Researcher: An aspartate sits in a loop beside a largely hydrophobic stretch of strands, the only acidic residue at this site. The target is a Verrucomicrobiota protein with a putative pyridoxamine 5'-phosphate oxidase domain, and the binder is a nanobody.

Target sequence: MQTEDIRALLQAAPFKPFTVFTVSEKAYPVPHPDFAFLTPNGQMLIIARTDTGAVDLLDVPLIARIEVPARSARKR

Starting nanobody: QVQLVESGGGVVQTGDSLMLSCTVSGHISSMLADGWFRQTPRKQREFVAAIITSVGVTIYGNSVKGRFTVSRDNAKNMVYLRMNSLKPEDTAVYFCAVLLPGRLTLDRPEKYDYWGQGTQVTVSS

Predicted complex (target, then binder):
């Protein structure tokens, strides 16, 4: 995963919630930009879990995919 | 609850180094991060540095990057700010603060939960 893509998602206005998936398909939801922090060198993405406050440290190159739901723009 | 006490402030010369300490008392397992902020009379509280307690990741404000180092002694529950190559514009009251688990609002002073009283650092030209 490229650092610039993650930075764009975190800085989007309006913000669109997204979910980060590792190669094991473990899901890390980011419902608000406050629950993720990209390190200055762009190598690590820090995610705070909304339920526990636990912190996960993800290697950006090892992020398999990001899911961005399309619900806010859809009328069906 | 968490209580914070800063020490190590003082008057130094341009180019000097100084180390600030912050003693953090209370339940350590409930903290997300320790932050350092500074304030002058004319400005809002400025982010200086933060360290995420569980993973040791450090983040710095742009004005201090490369000159300041934040670190933590988990055994003593102490947080340090080593300030090198000090400049007159570093003159401020320095505060340590604790951010509780939840949001990674590391550089936003209004989001921090507990604050120390502050220690004055004055850098003479």
């Amino acid at each position: 995963m490229q650092t610039e893509d993650i930075r764009a998602l975190l800085q989007a206005a309006p913000f669109k919630p997204f979910t980060v998936f590792t190669v094991s398909e473990k899901a890390y939801p980011v419902p608000h930009p406050d629950f993720a922090f990209l390190t200055p060198n762009g190598q690590m993405l820090i995610i705070a879990r909304t339920d526990t406050g636990a912190v996960d440290l993800l290697d950006v190159p090892l992020i398999a995919r990001i899911e961005v739901p399309a619900r806010s723009a859809r009328k069906r | 609850q968490v209580q914070l006490v800063e020490s190590g402030g003082g008057v130094v010369q341009t180019g000097d180094s100084l180390m600030l300490s912050c003693t953090v008392s209370g339940h350590i397992s409930s903290m997300l991060a320790d932050g350092w902020f500074r304030q002058t009379p004319r400005k809002q509280r400025e982010f200086v540095a933060a360290i995420i307690t569980s993973v040791g990741v450090t983040i710095y404000g742009n004005s201090v990057k490369g000159r300041f180092t934040v670190s933590r002694d988990n055994a003593k529950n102490m947080v340090y700010l080593r300030m090198n190559s000090l400049k007159p514009e570093d003159t401020a009251v320095y505060f340590c603060a604790v951010l509780l688990p939840g949001r990674l609002t590391l550089d936003r002073p209004e989001k921090y939960d507990y604050w120390g009283q502050g220690t004055q650092v004055t850098v003479s030209s």

How do they meet?

Modeller: Every structure and outcome here is a computed prediction, with no laboratory measurement behind it. Numbering runs sequentially along each chain, without an antibody scheme. That aspartate is the target's D34. In CDR3, the binder's R103 and R108 form salt bridges with it, while L104 hydrogen-bonds to it backbone to backbone and nestles against target A36, F37, I46, I47 and A48. CDR2 covers target F37, I46 and L57.

Researcher: The first step is I52L+G102I+R103I, across CDR2 and CDR3. What happens?

Modeller: Predicted affinity falls sharply, and no reliable pose emerges. Originally, binder I52 rests on target I46, G102 only grazes the surface, and R103 hydrogen-bonds to target H32 and touches F35 besides pairing with D34. Isoleucine cannot supply those polar bonds, a plausible cost, though the mutations are not separated.

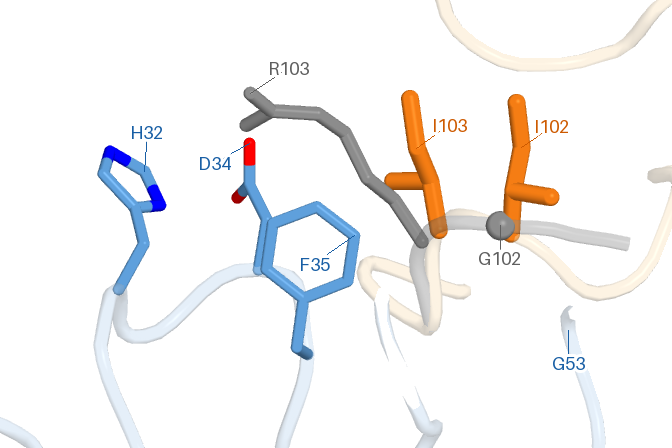
R103I and G102I near target H32, D34, F35 and G53, with old side chains gray, new ones orange and target residues blue. Only one of the repeated predictions is pictured each time, with dashes for its possible hydrogen bonds; the discussion ignores those that don't recur across predictions.

Researcher: What about V57F+G102I+L106I, again from the start?

Modeller: Predicted affinity rises greatly, making this the current lead. Binder F57 keeps valine's contacts with target I46 and L57 and extends to T39 and M44. I102 settles against target F35 and G53, while I106 stays on F37. Binder I59 also gains target I46, and D107 gains F37. Fuller hydrophobic coverage probably helps, but no single mutation can take the credit.

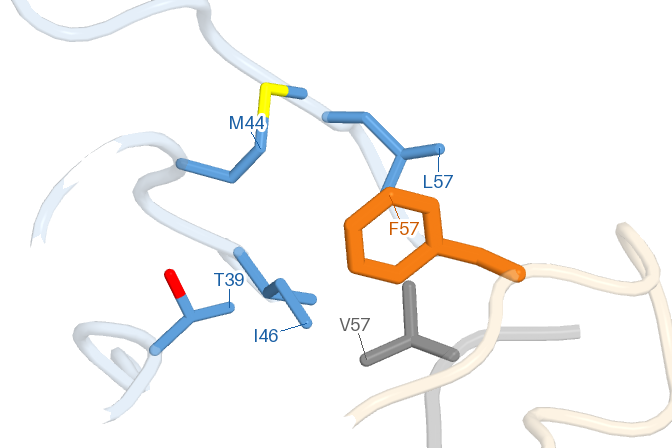
V57F beside target T39, M44, I46 and L57.

Researcher: And F57M on that lead?

Modeller: Predicted affinity falls. Methionine still reaches target M44, I46 and L57 but misses T39. Binder I59 loses target I46, although binder V55 picks up target L57. A flat, rigid ring seems to fill this patch better than a flexible chain, so F57 stays.

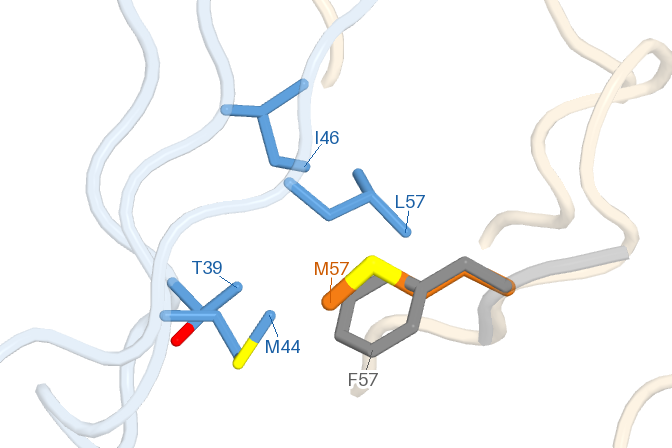
F57M with target T39, M44, I46 and L57.

Researcher: How does T105H fare in CDR3?

Modeller: It raises predicted affinity and joins the current lead. Threonine simply lies against target D34, whereas histidine also hydrogen-bonds to it. An imidazole donor suits a carboxylate, which may outweigh the loss of binder R103's hydrogen bond to target H32.

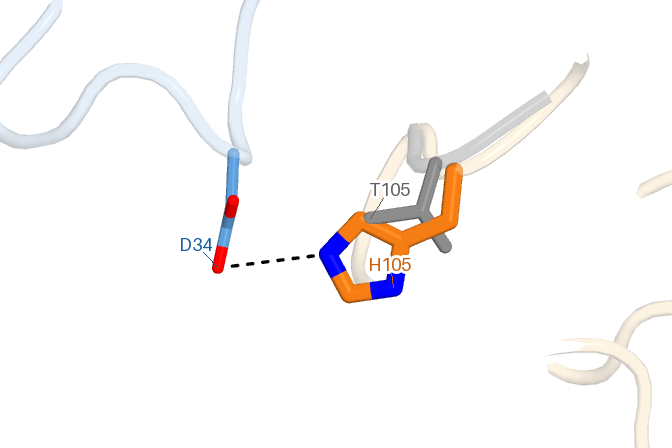
T105H next to target D34.

Researcher: What does F57V+I102F+I106L do?

Modeller: It brings a large fall in predicted affinity. Valine keeps only target L57, giving up T39, M44 and I46. Binder F102 lies on target T52 and G53, leaving F35, and L106 still meets F37. Thinner hydrophobic packing is a likely cause, though each mutation's share is unknown. The lead is unchanged.

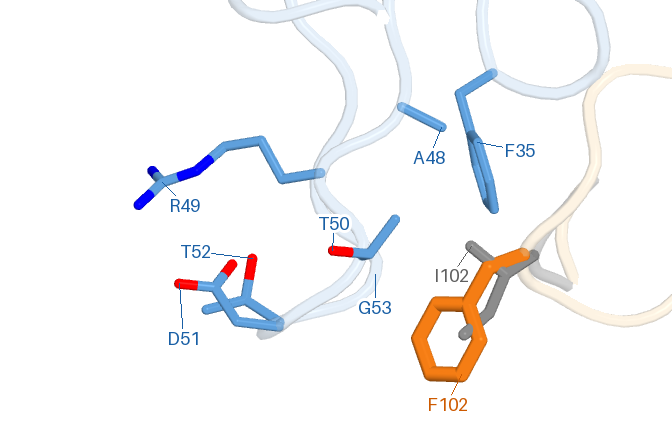
I102F amid target F35, A48, R49, T50, D51, T52 and G53.

Researcher: Suppose the step is F57V+I59V+I102D?

Modeller: Predicted affinity falls steeply, with no dependable pose. In the lead, binder I59 spans target F37, T39, P40 and I46, alongside F57. Both shrink here, while a charge replaces the isoleucine that lies on target F35. Any of these could undermine the nonpolar contact.

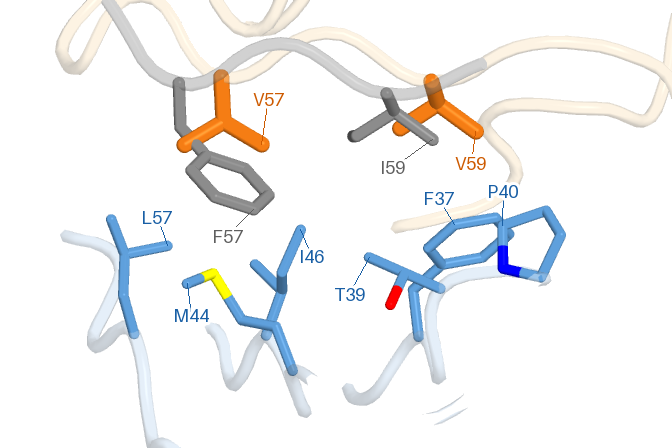
I59V and F57V with target F37, T39, P40, M44, I46 and L57.

Researcher: Does T53V in CDR2 make a difference?

Modeller: Predicted affinity holds about level. Neither side chain makes lasting contact with the target, so swapping a hydroxyl for a methyl probably has little to act on. The lead keeps threonine.

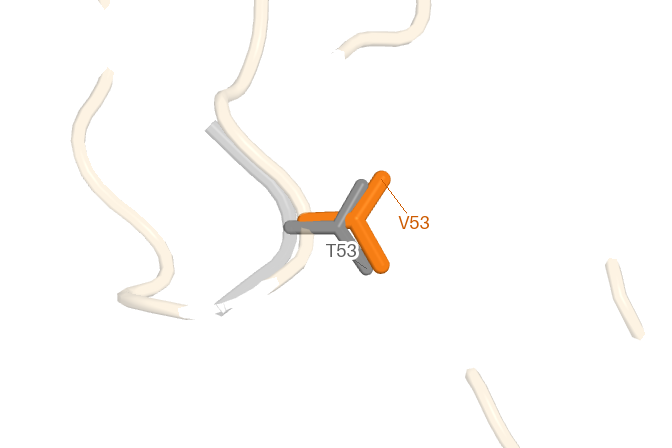
T53V, with no target residue near enough to draw.

Researcher: And D113A, late in CDR3?

Modeller: Predicted affinity is essentially unchanged. Neither aspartate nor alanine consistently touches the target, and this charge appears to matter little. The mutation is not carried forward.

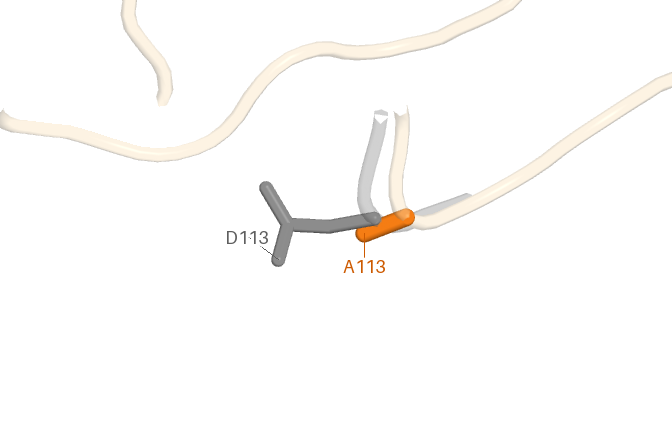
D113A, with no target residue in drawing range.

Researcher: What comes of F57Y+L100R+H105N?

Modeller: Predicted affinity falls, so the lead stands. Tyrosine retains target M44, I46 and L57 but loses T39. Asparagine merely brushes target D34, without histidine's hydrogen bond, and binder position 100 has no stable contact either way. The losses at 57 and 105 could both contribute.

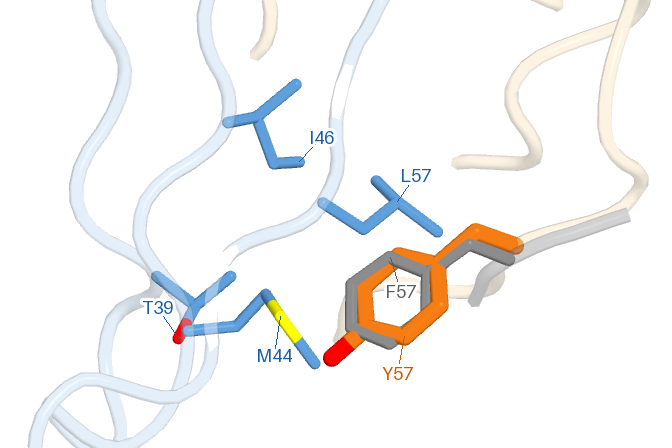
F57Y beside target T39, M44, I46 and L57.

Researcher: How about H105R alone?

Modeller: The fall in predicted affinity is large. Arginine forms a salt bridge with target D34 in place of histidine's hydrogen bond and packing, but binder R103 loses target F35 and L104 loses F37. The longer side chain may unsettle its neighbours, so opposite charge alone seems insufficient. H105 remains.

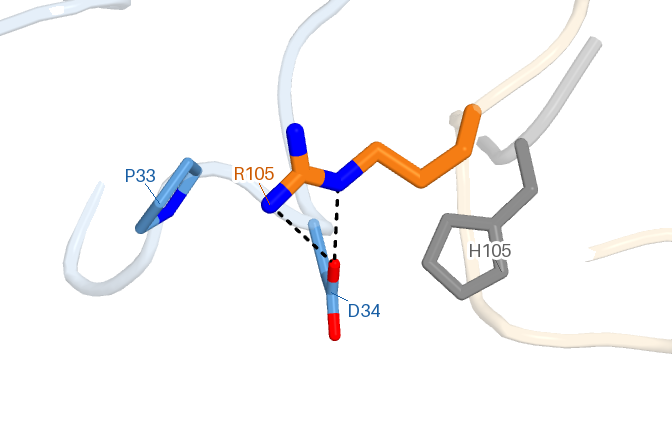
H105R near target P33 and D34.

Researcher: What is the effect of M31I in CDR1?

Modeller: Predicted affinity barely moves. Both hydrophobic side chains lack a steady partner on the target, which fits the result. The lead retains methionine.

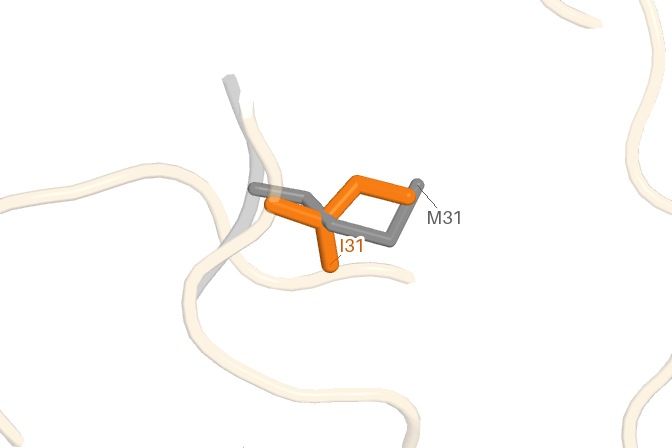
M31I, with no target residue close enough to show.

Researcher: And I59L, back in CDR2?

Modeller: Predicted affinity falls heavily, and the binder has no convincing placement. Leucine matches isoleucine in size but branches one carbon farther out. That suggests the fit against target F37, T39, P40 and I46 depends on shape, though there is no trustworthy pose to confirm it. I59 is kept.

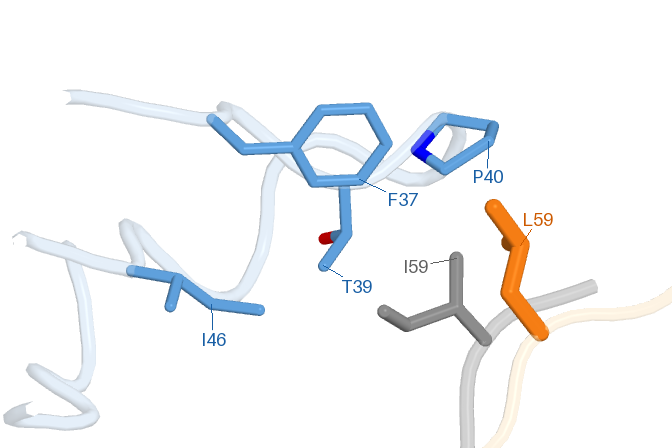
I59L with target F37, T39, P40 and I46.

Researcher: Where does F57L+R103Y+I106V leave things?

Modeller: With a large fall in predicted affinity and an unresolved pose. The binder gives up the ring at 57, the charge that pairs with target D34, and some bulk against target F37. Their effects cannot be told apart, and none is adopted.

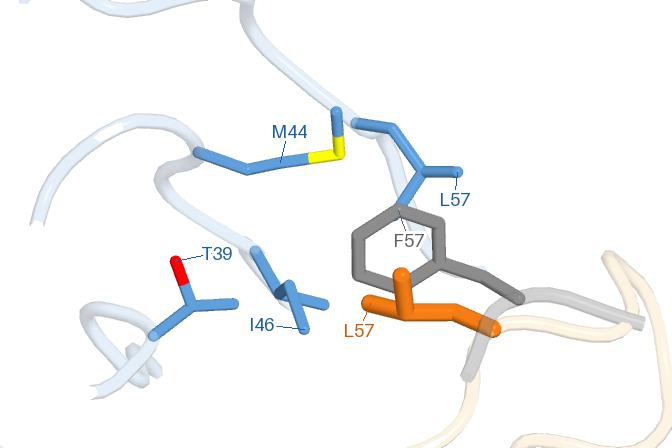
F57L beside target T39, M44, I46 and L57.

Researcher: What about V55D+R103Y+D107N?

Modeller: Predicted affinity again falls a long way, without a credible pose. In the lead, binder V55 rests on the target's own V55, a poor neighbour for a charge, and binder D107 lies against target F37. Tyrosine also cannot keep R103's salt bridge. Any of these mutations may contribute, and the lead stays as it is.

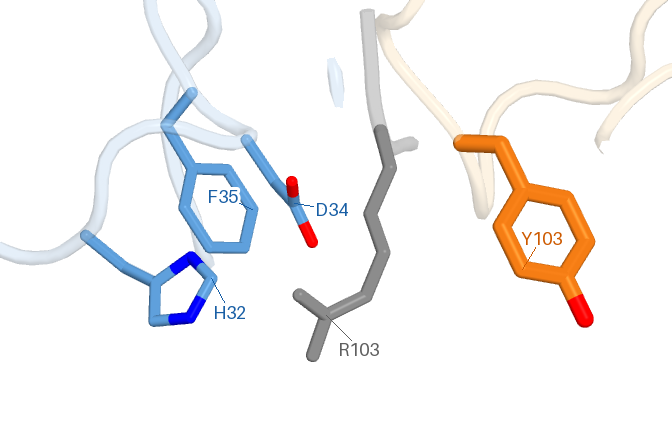
R103Y near target H32, D34 and F35, with the variant overlaid on the earlier design's pose.

Researcher: How does P101G turn out?

Modeller: Predicted affinity rises, and this becomes the current lead. Neither residue touches the target steadily, so contacts do not explain it. Glycine might free the CDR3 backbone to seat the following residues better, but that is conjecture.

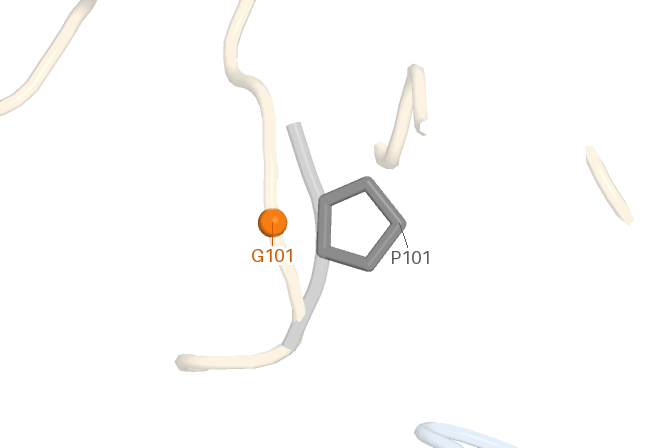
P101G, with no target residue near enough to appear.

Researcher: And F57M+I59V+R103F on that lead?

Modeller: Predicted affinity falls markedly, so none is kept. Binder M57 misses target T39, and V59 holds F37 and T39 but loses P40 and I46. F103 still lies against target D34 and F35, without a salt bridge. Binder I102 also loses the contact with target T50 that it has in the lead. Packing and charge pairing erode together, and both probably matter.

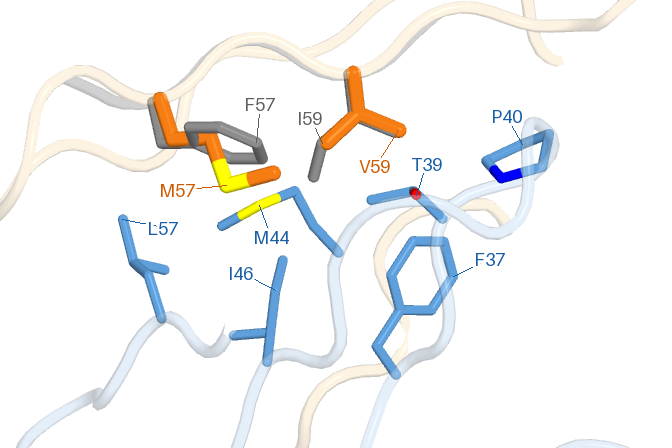
F57M and I59V with target F37, T39, P40, M44, I46 and L57.

Researcher: What does I106G do?

Modeller: It causes a large fall in predicted affinity, leaving the pose uncertain. Glycine removes the side chain lying on target F37 and adds backbone freedom. Leucine and isoleucine both reach that ring, so hydrophobic bulk here appears important. I106 stays.

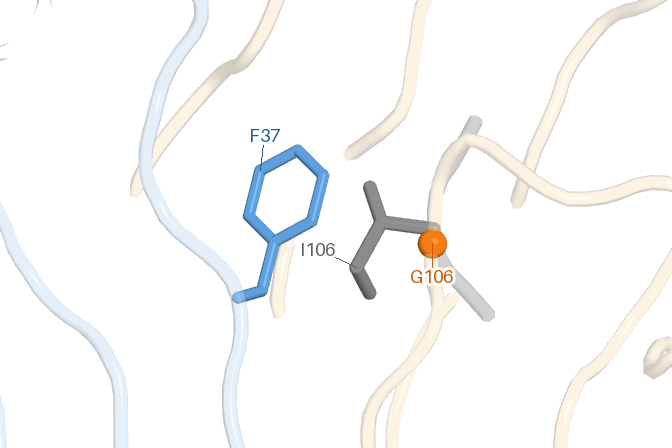
I106G next to target F37.

Researcher: Which design is best overall?

Modeller: The one carrying V57F+P101G+G102I+T105H+L106I. Its predicted affinity is far above the starting design's, and its interface is modelled with confidence.

Final nanobody: QVQLVESGGGVVQTGDSLMLSCTVSGHISSMLADGWFRQTPRKQREFVAAIITSVGFTIYGNSVKGRFTVSRDNAKNMVYLRMNSLKPEDTAVYFCAVLLGIRLHIDRPEKYDYWGQGTQVTVSS

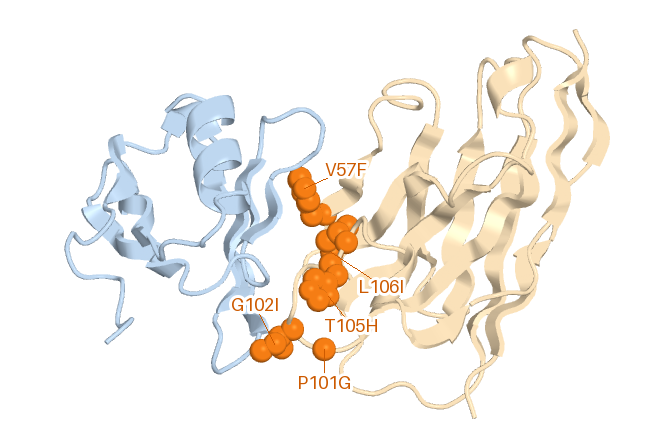
The final complex, with the target pale blue, the binder pale orange and side chains that differ from the start as orange spheres.

Researcher: So what does this target want from a binder?

Modeller: The predictions favor closely fitted hydrophobic side chains over the strands. That means phenylalanine at binder 57, spanning target T39, M44, I46 and L57, and isoleucine at 59 and 106, both on target F37. Binder I52 and V55 extend that surface. I102 covers target F35, T50 and G53, though its contribution is never isolated.

Around target D34, they favor a hydrogen-bonding histidine at 105, with glycine at 101 earlier in the loop. The best design also keeps R103's salt bridge and L104's backbone hydrogen bond and broad packing, although R103 only ever changes alongside other residues and L104 never changes.

They argue against methionine at 57, leucine at 59, arginine at 105 and glycine at 106. Combinations that shrink the hydrophobic contacts, put charges into them or remove R103 also lower predicted affinity, while the swaps at 31, 53 and 113 offer no clear gain.